User: The target is a GGDEF domain-containing protein from Clostridium: MNYKELGKERLIEIIEEKEKLIEEFKSLKIKLQYNACMDDVTGVLNRIAGLEILEKTILESARQEENFIICFADIDDFKKVNDVVGHIEGDKILEEVGSILRANIRKTDTVFRIGGDEFIIIFPDTTLQVAKTICSRVCMDIYELKEMYNSNYKIGLSCGLSQYNFNSKISASELIRMADEGMYANKRGKR

The starting binder is a nanobody: EVQVVESGGGLVQPGGSLRLSCAASGFTFNSFSYFGGWYRQAPGNQHERVAIILSRGVSLYPDSVKGRFTISRDNAKNTGYLQMNSLKSEDTAVYYCAALSRGPGATPYWGQGTQVTVSS

Folding the sequences together gives this model.
């Protein structure tokens, strides 16, 4: 088709059709990017997308001079649970944990799956006490979910918190390690 | 003694709706007690969890019923509910409610069930 030979009305029609196609492509691109960022089992963000948000949060913290909190969360004895119920039921447990995490965090917060049964929550511009309150609600909901399961296994969640101080220069990896160490100490204290 | 009784089952055509009720006695649904969920069993199958509501109000559904079923409760009436919309033949089962008292060692209390039949 030779566009130079078309009348103005026909050219406007073609432009409108192409604009419609561009909007359809933008919508499809957003959907594909969403699928690339989400963990398909749990419905929370995947590791790559979550770590990217954590890095951005560190940069924003330094620029805004605002501290933030992360929580490292681990499903207690998940390997043993998986061995009893099998991988399909184990994935259902992960999905339910993901749903509980999302239901308890604020719109400004982020949760992502960093490993098999491990999650990180990012609490921007938040005090340690507020983050503890949110994590306590998550743990109570997990405890109640455990009580509704058939009694062949026990589900719990261990959490560790760490604070990023805006004037520190610690890396995302160091922040995560601190939260992980806190989580591990809390896990051993569940005796 | 805690008891739960299901009601509201019946025969319905595909695409139809039913509302199940779970009346509880022997405790109240308050900050230390909660209505736990709905389960179903078709002949020859194991129990399937179809809806859970936690004491703080978080609701959980398997993919097979998500978007079609809604769990709720009315603490003033000591009653839980399951609203079932867009029913399919595979939803045919005996439906049981389970209620859980909050506390250490709590065991779900089950009713005797109510039959739901979805058939054209």
């Amino acid at each position: 088709m030779n566009y130079k030979e078309l009348g103005k009305e026909r050219l406007i029609e073609i432009i409108e059709e192409k604009e419609k196609l561009i909007e359809e492509f933008k919508s499809l691109k957003i959907k594909l990017q969403y699928n690339a960022c989400m963990d398909d089992v749990t419905g929370v963000l995947n590791r790559i997308a979550g770590l990217e948000i954590l890095e951005k949060t560190i940069l924003e913290s330094a620029r805004q001079e605002e501290n933030f909190i992360i929580c490292f969360a681990d499903i207690d004895d998940f390997k043993k649970v998986n061995d009893v119920v099998g991988h399909i039921e184990g994935d259902k447990i992960l999905e339910e944990v993901g749903s509980i995490l999302r239901a308890n965090i604020r719109k400004t917060d982020t949760v992502f799956r960093i490993g098999g049964d491990e999650f990180i929550i990012i609490f921007p511009d938040t005090t340690l006490q507020v983050a503890k309150t949110i994590c306590s609600r998550v743990c109570m909901d997990i405890y109640e979910l455990k009580e509704m399961y058939n009694s062949n296994y026990k589900i719990g969640l261990s959490c560790g918190l760490s604070q990023y101080n805006f004037n520190s220069k610690i890396s995302a990896s160091e922040l995560i390690r601190m939260a992980d160490e806190g989580m591990y100490a809390n896990k051993r204290g569940k005796r | 003694e805690v008891q739960v009784v299901e009601s509201g089952g019946g025969l319905v055509q595909p695409g139809g709706s039913l509302r199940l009720s779970c009346a509880a006695s022997g405790f109240t649904f308050n900050s230390f007690s909660y209505f736990g969920g709905w389960y179903r069993q078709a002949p020859g199958n194991q129990h399937e969890r179809v809806a859970i509501i936690l004491s703080r109000g978080v609701s959980l559904y398997p993919d097979s019923v998500k978007g079609r079923f809604t769990i709720s409760r009315d603490n003033a009436k000591n009653t839980g509910y399951l609203q079932m919309n867009s029913l399919k033949s595979e939803d045919t089962a005996v439906y049981y409610c389970a209620a859980l008292s909050r506390g250490p060692g709590a065991t779900p209390y089950w009713g005797q069930g109510t039959q739901v039949t979805v058939s054209s």

Where do they meet?

Expert: At a mostly helical site. Structures and outcomes here are all computed, so a prediction, not an experiment, decides how each mutant ranks. Numbering is sequential along each chain, with no antibody scheme.

The binder's CDR2 supplies much of the interface: L54 lies against target I100, D141 and E144, S55 hydrogen-bonds to target E144, and R56 forms a salt bridge with target D141. Binder Y39, I52 and L100 gather around target M148, while framework R49 and K66 pair with target E96 and E95, respectively.

User: What do Y34->N and L54->K do to the binder?

Expert: Predicted binding is greatly reduced. CDR1's Y34 originally rests on target E144, alongside binder L54, but the mutant cannot be placed reliably. A charged lysine may suit the hydrophobic target I100 poorly, though losing the tyrosine could also matter.

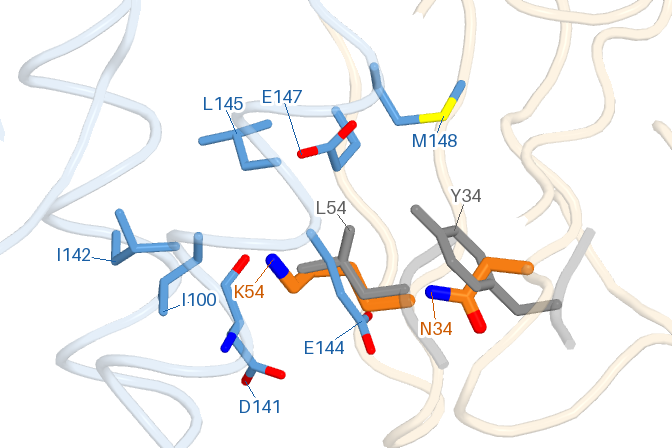
Y34->N and L54->K overlaid on the starting pose near target I100, D141 and E144, with old side chains gray, new ones orange and target residues blue. Here and below, any dashes link polar atoms that lie close in one sampled model; the discussion ignores those that don't recur across predictions.

User: What about Y34->R, R56->A and P108->T?

Expert: This mutant scores far below the start, and its pose is uncertain. Alanine cannot keep R56's salt bridge to target D141 or hydrogen bond to target N104. The ring against target E144 goes too, while CDR3's P108 only grazes target E147 to begin with. Their effects cannot be separated.

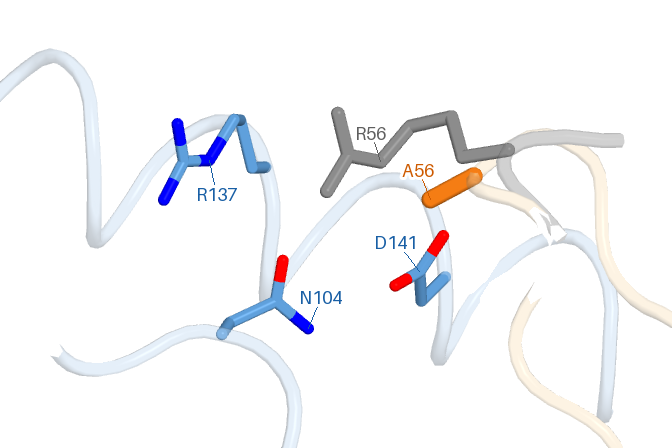
R56->A overlaid on the starting pose, with target N104, R137 and D141.

User: And R56->S with A106->F?

Expert: Predicted binding is essentially unchanged, so the start remains the current lead. Serine trades the salt bridge with target D141 for a hydrogen bond and loses target N104, but removes a positive charge beside target R137. In CDR3, F106 packs against target E147, which alanine hardly reaches. Gains and losses may cancel.

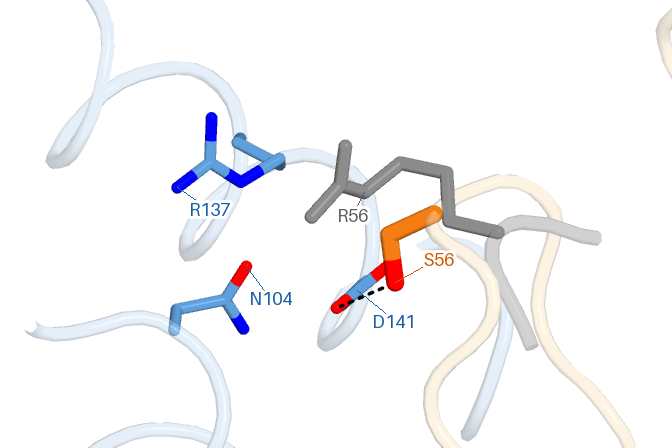
R56->S beside target N104, R137 and D141.

User: What does S59->T do?

Expert: It is predicted to improve binding, and joins the current lead. Neither side chain at this CDR2 position keeps a steady contact with the target, so the contacts do not explain the gain.

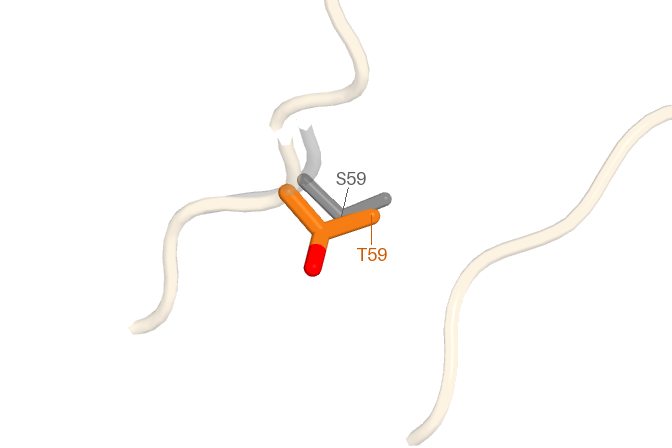
S59->T, with no target residue near enough to draw.

User: How about R56->A with L100->V?

Expert: The pair is expected to reduce affinity sharply. In the current lead, R56 pairs with target D141, and CDR3's L100 lies against target E147 and M148. Shortening both may weaken two patches at once, but there is no dependable structure to confirm that.

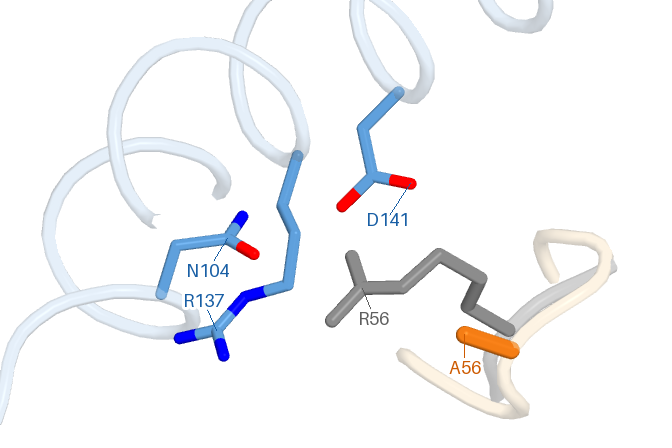
R56->A superimposed on the current lead's pose near target N104, R137 and D141.

User: And L100->V with T107->K?

Expert: Predicted binding is improved, and both CDR3 mutations carry forward. Valine only brushes target M148, while binder F35 now packs against it, perhaps using the freed space. Neither T107 nor K107 holds a steady contact, though lysine may suit this acidic site. Valine's tolerance here points toward R56->A as the previous mutant's problem.

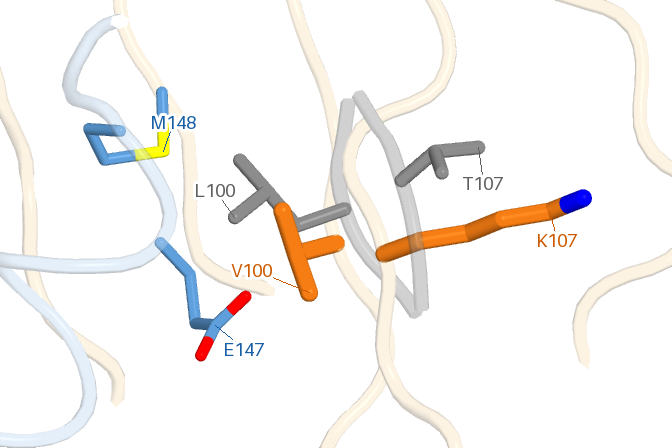
L100->V and T107->K near target E147 and M148.

User: What happens with S33->T, F35->Y and V100->A?

Expert: Together they are expected to enhance affinity, and this becomes the current lead. In CDR1, position 33 has no lasting contact either way, and Y35 keeps phenylalanine's packing on target E144 and M148, though not E147. A100, like valine, just grazes target M148, which binder P108 now packs against. Binder R102 loses its salt bridge to target E144, and binder L60 its contact with target L145. A better fit around the methionine may outweigh those losses, but no single mutation can take the credit.

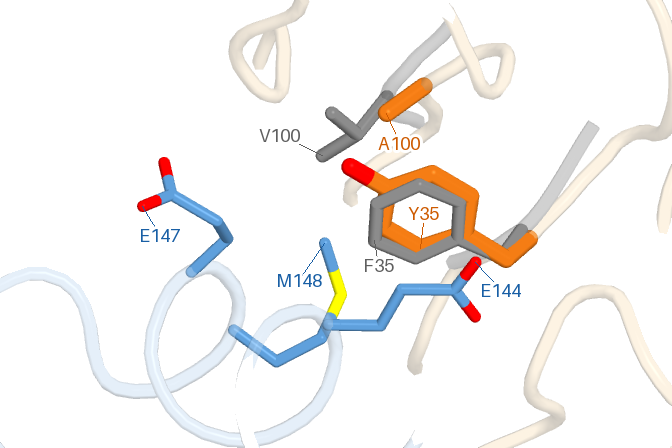
F35->Y and V100->A with target E144, E147 and M148.

User: What about Y35->I and R56->N?

Expert: They are predicted to be very harmful, leaving no trustworthy pose. Isoleucine lacks the flat ring that covers target E144 and M148, and neutral asparagine cannot form a salt bridge with target D141. Either loss could contribute.

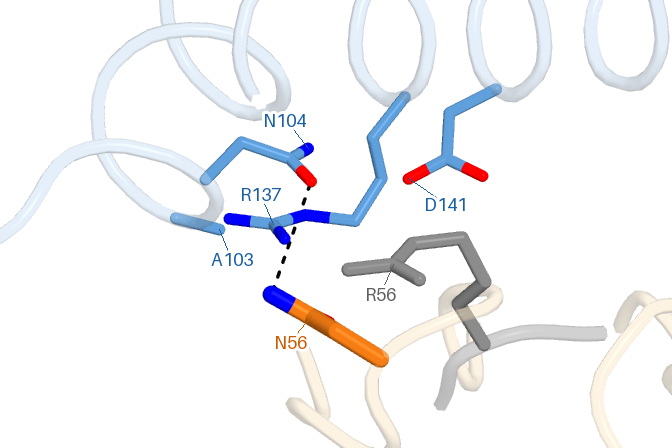
R56->N overlaid on the current lead's pose, with target A103, N104, R137 and D141.

User: And S55->Y alone?

Expert: It scores below the current lead. The binder's backbone hydrogen bond to target E144 survives, but the one from serine's side chain disappears. Tyrosine's hydroxyl probably sits too far out to reach the same carboxylate.

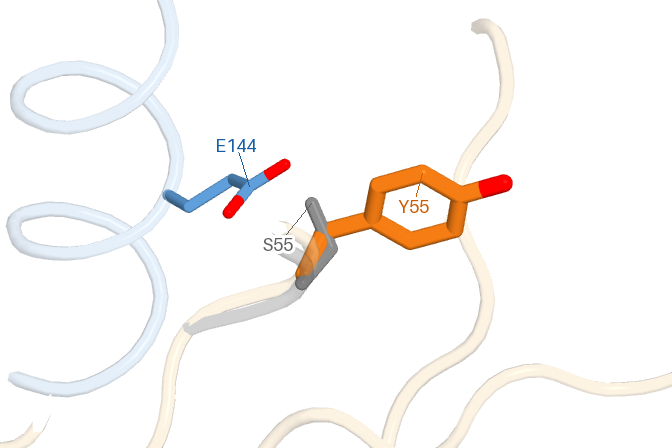
S55->Y beside target E144.

User: How do R56->S, A106->F and P108->K fare?

Expert: Predicted binding is reduced. Serine hydrogen-bonds to target D141 in place of the salt bridge and loses the packing on target R137. F106 meets target Y143, whereas alanine skims target E147. K108 keeps proline's contact with target M148 but swaps packing on target E147 for a hydrogen bond to its backbone. Binder R49 also loses a salt bridge to target E89. The first two mutations are harmless together in the starting design, so either the lysine or the changed surroundings may be responsible.

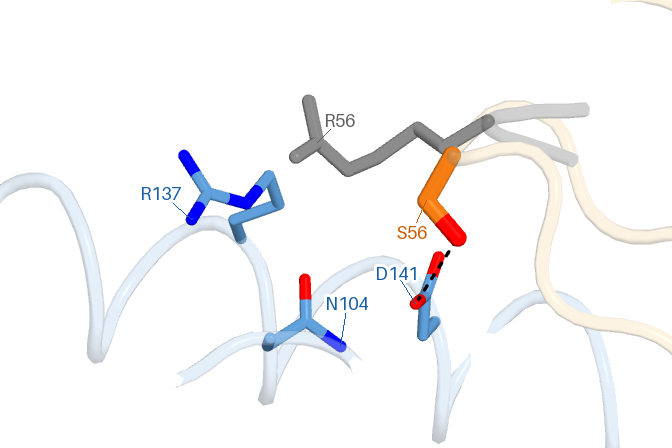
R56->S near target N104, R137 and D141.

User: What about Y35->F, R56->S and K107->T?

Expert: This combination is predicted to impair binding. F35 still covers target E144 and M148, and position 107 hardly reaches target E147 either way. The clearer changes are serine's hydrogen bond replacing the salt bridge to target D141, and binder R49 parting from target E89. Less positive charge facing an acidic surface is a plausible cause.

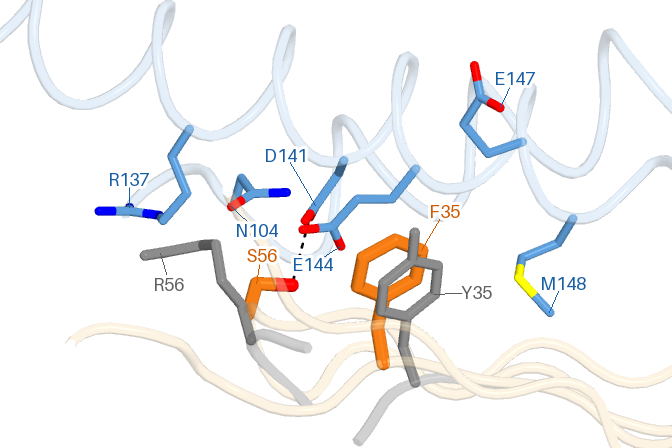
R56->S and Y35->F with target R137, D141, E144 and M148.

User: And R56->S with A100->V?

Expert: The mutant scores far below the current lead. S56 again offers target D141 only a hydrogen bond, and binder R49 loses target E89. Valine touches target M148 as lightly as alanine does, but binder P108 no longer packs there. That hints that alanine leaves a better fit in this setting, although its effect is not isolated.

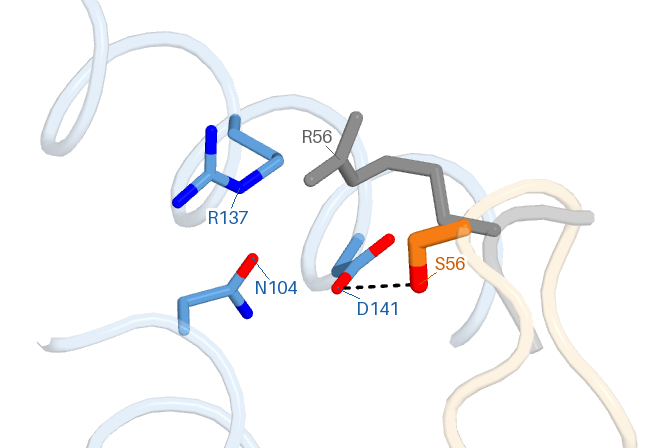
R56->S alongside target N104, R137 and D141.

User: What do Y35->I, R56->A and P108->T do?

Expert: Predicted binding is greatly reduced. I35 gives up the ring's contacts with target E144 and M148, and A56 scarcely reaches target D141. T108 hydrogen-bonds to the backbone of target E147 instead of packing on target E147 and M148. Binder R102 regains its salt bridge to target E144 and binder R49 hydrogen-bonds to target Y149, apparently too little to compensate.

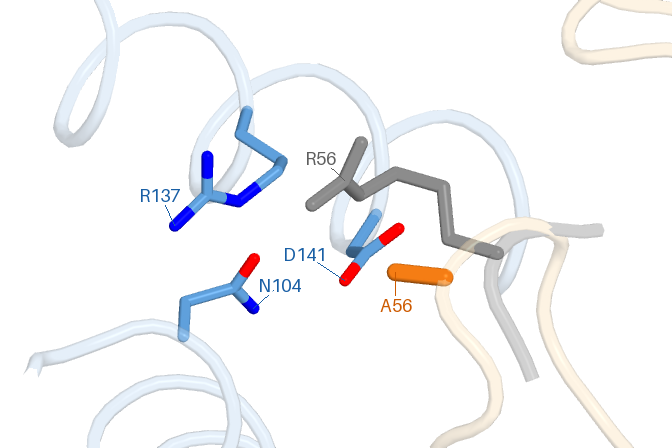
R56->A with target N104, R137 and D141.

User: How about R102->I and P108->R?

Expert: These CDR3 mutations are expected to reduce affinity severely, and the complex cannot be modelled with confidence. In the current lead, R102 only skims target M140 and E144, while P108 sits against target E147 and M148. Exchanging a compact, rigid proline for a long arginine may disturb the loop, though the isoleucine could contribute.

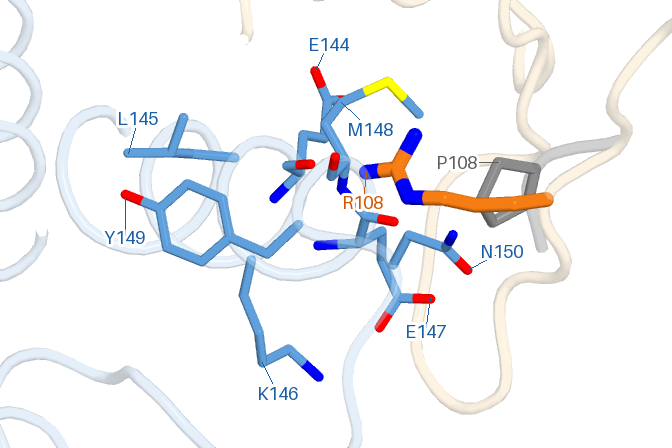
P108->R superimposed on the current lead's pose near target E147, M148 and N150.

User: And R56->Y alone?

Expert: It is predicted to be very harmful. Tyrosine packs on target R137 and M140, but the salt bridge to target D141 is gone, as is binder R49's to target E89. This single mutation suggests that aromatic packing is a poor substitute for a polar contact with the aspartate, even though it removes the like charge beside target R137.

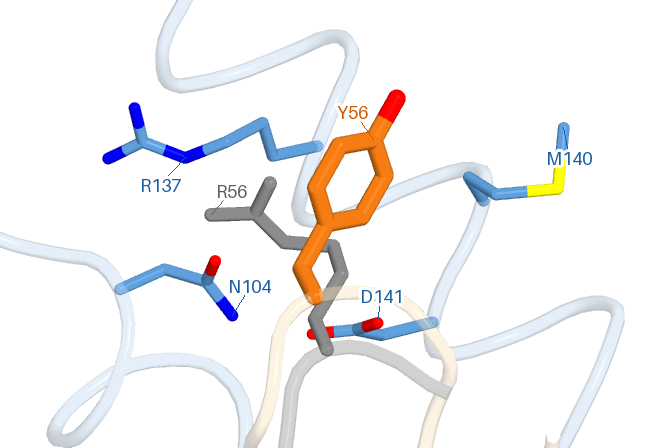
R56->Y among target N104, R137, M140 and D141.

User: What does L54->F do?

Expert: It scores far below the current lead. Phenylalanine keeps leucine's contacts with target I100, D141 and E144 and adds target L145. Elsewhere, binder R56 and R102 gain packing on target M140, but binder L60 loses target E96 and binder R49 loses target E89. The larger ring may shift the whole interface, so extra contacts need not mean a better fit.

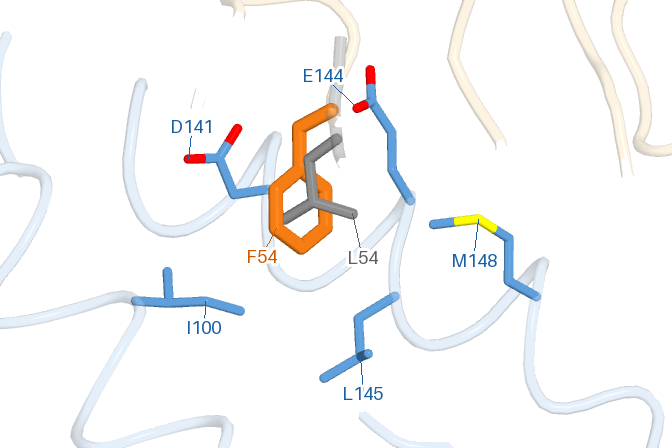
L54->F against target I100, D141, E144, L145 and M148.

User: And Y35->L, G37->R and V58->A?

Expert: They are predicted to impair binding badly, with no reliable placement on the target. Leucine removes the ring from target E144 and M148, and alanine shortens CDR2's contact with target A103. CDR1's G37 lies just within reach of target M148, where arginine may not fit. Any of the three could matter.

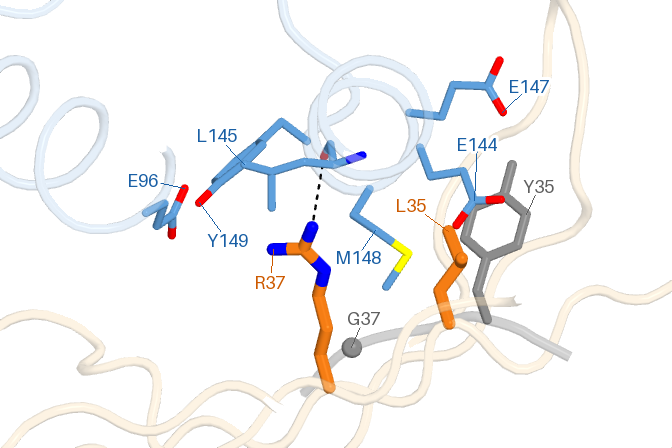
Y35->L and G37->R overlaid on the current lead's pose near target E96, E144, M148 and Y149.

User: Which design ranks best overall?

Expert: The one carrying S33->T, F35->Y, S59->T, L100->A and T107->K. Its predicted binding is far better than the start's, and its interface is modelled with confidence.

Its sequence is: EVQVVESGGGLVQPGGSLRLSCAASGFTFNSFTYYGGWYRQAPGNQHERVAIILSRGVTLYPDSVKGRFTISRDNAKNTGYLQMNSLKSEDTAVYYCAAASRGPGAKPYWGQGTQVTVSS

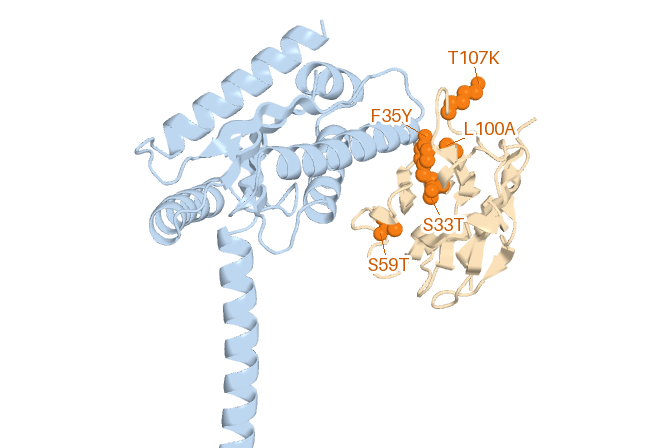
The whole final complex, with the target pale blue, the binder pale orange and side chains that differ from the start as orange spheres.

User: What does this target want from a binder?

Expert: The predictions favor close packing around target M148, supplied by an aromatic ring at binder position 35 together with Y39, I52 and P108, and a small residue at binder position 100. Those preferences rest on contacts and combined mutations.

Single mutations give firmer guidance in CDR2: leucine at 54 against target I100, serine at 55 for target E144, arginine at 56 for target D141, and threonine at 59 for reasons the contacts leave open. In the framework, positive R49 meets target E89 and E96, and K66 meets target E95.

The predictions disfavor aromatic replacements at binder positions 54 to 56, and combinations that remove the ring at 35 or the proline at 108. Replacing binder R56 is at best neutral, and only as serine paired with A106->F in the starting design.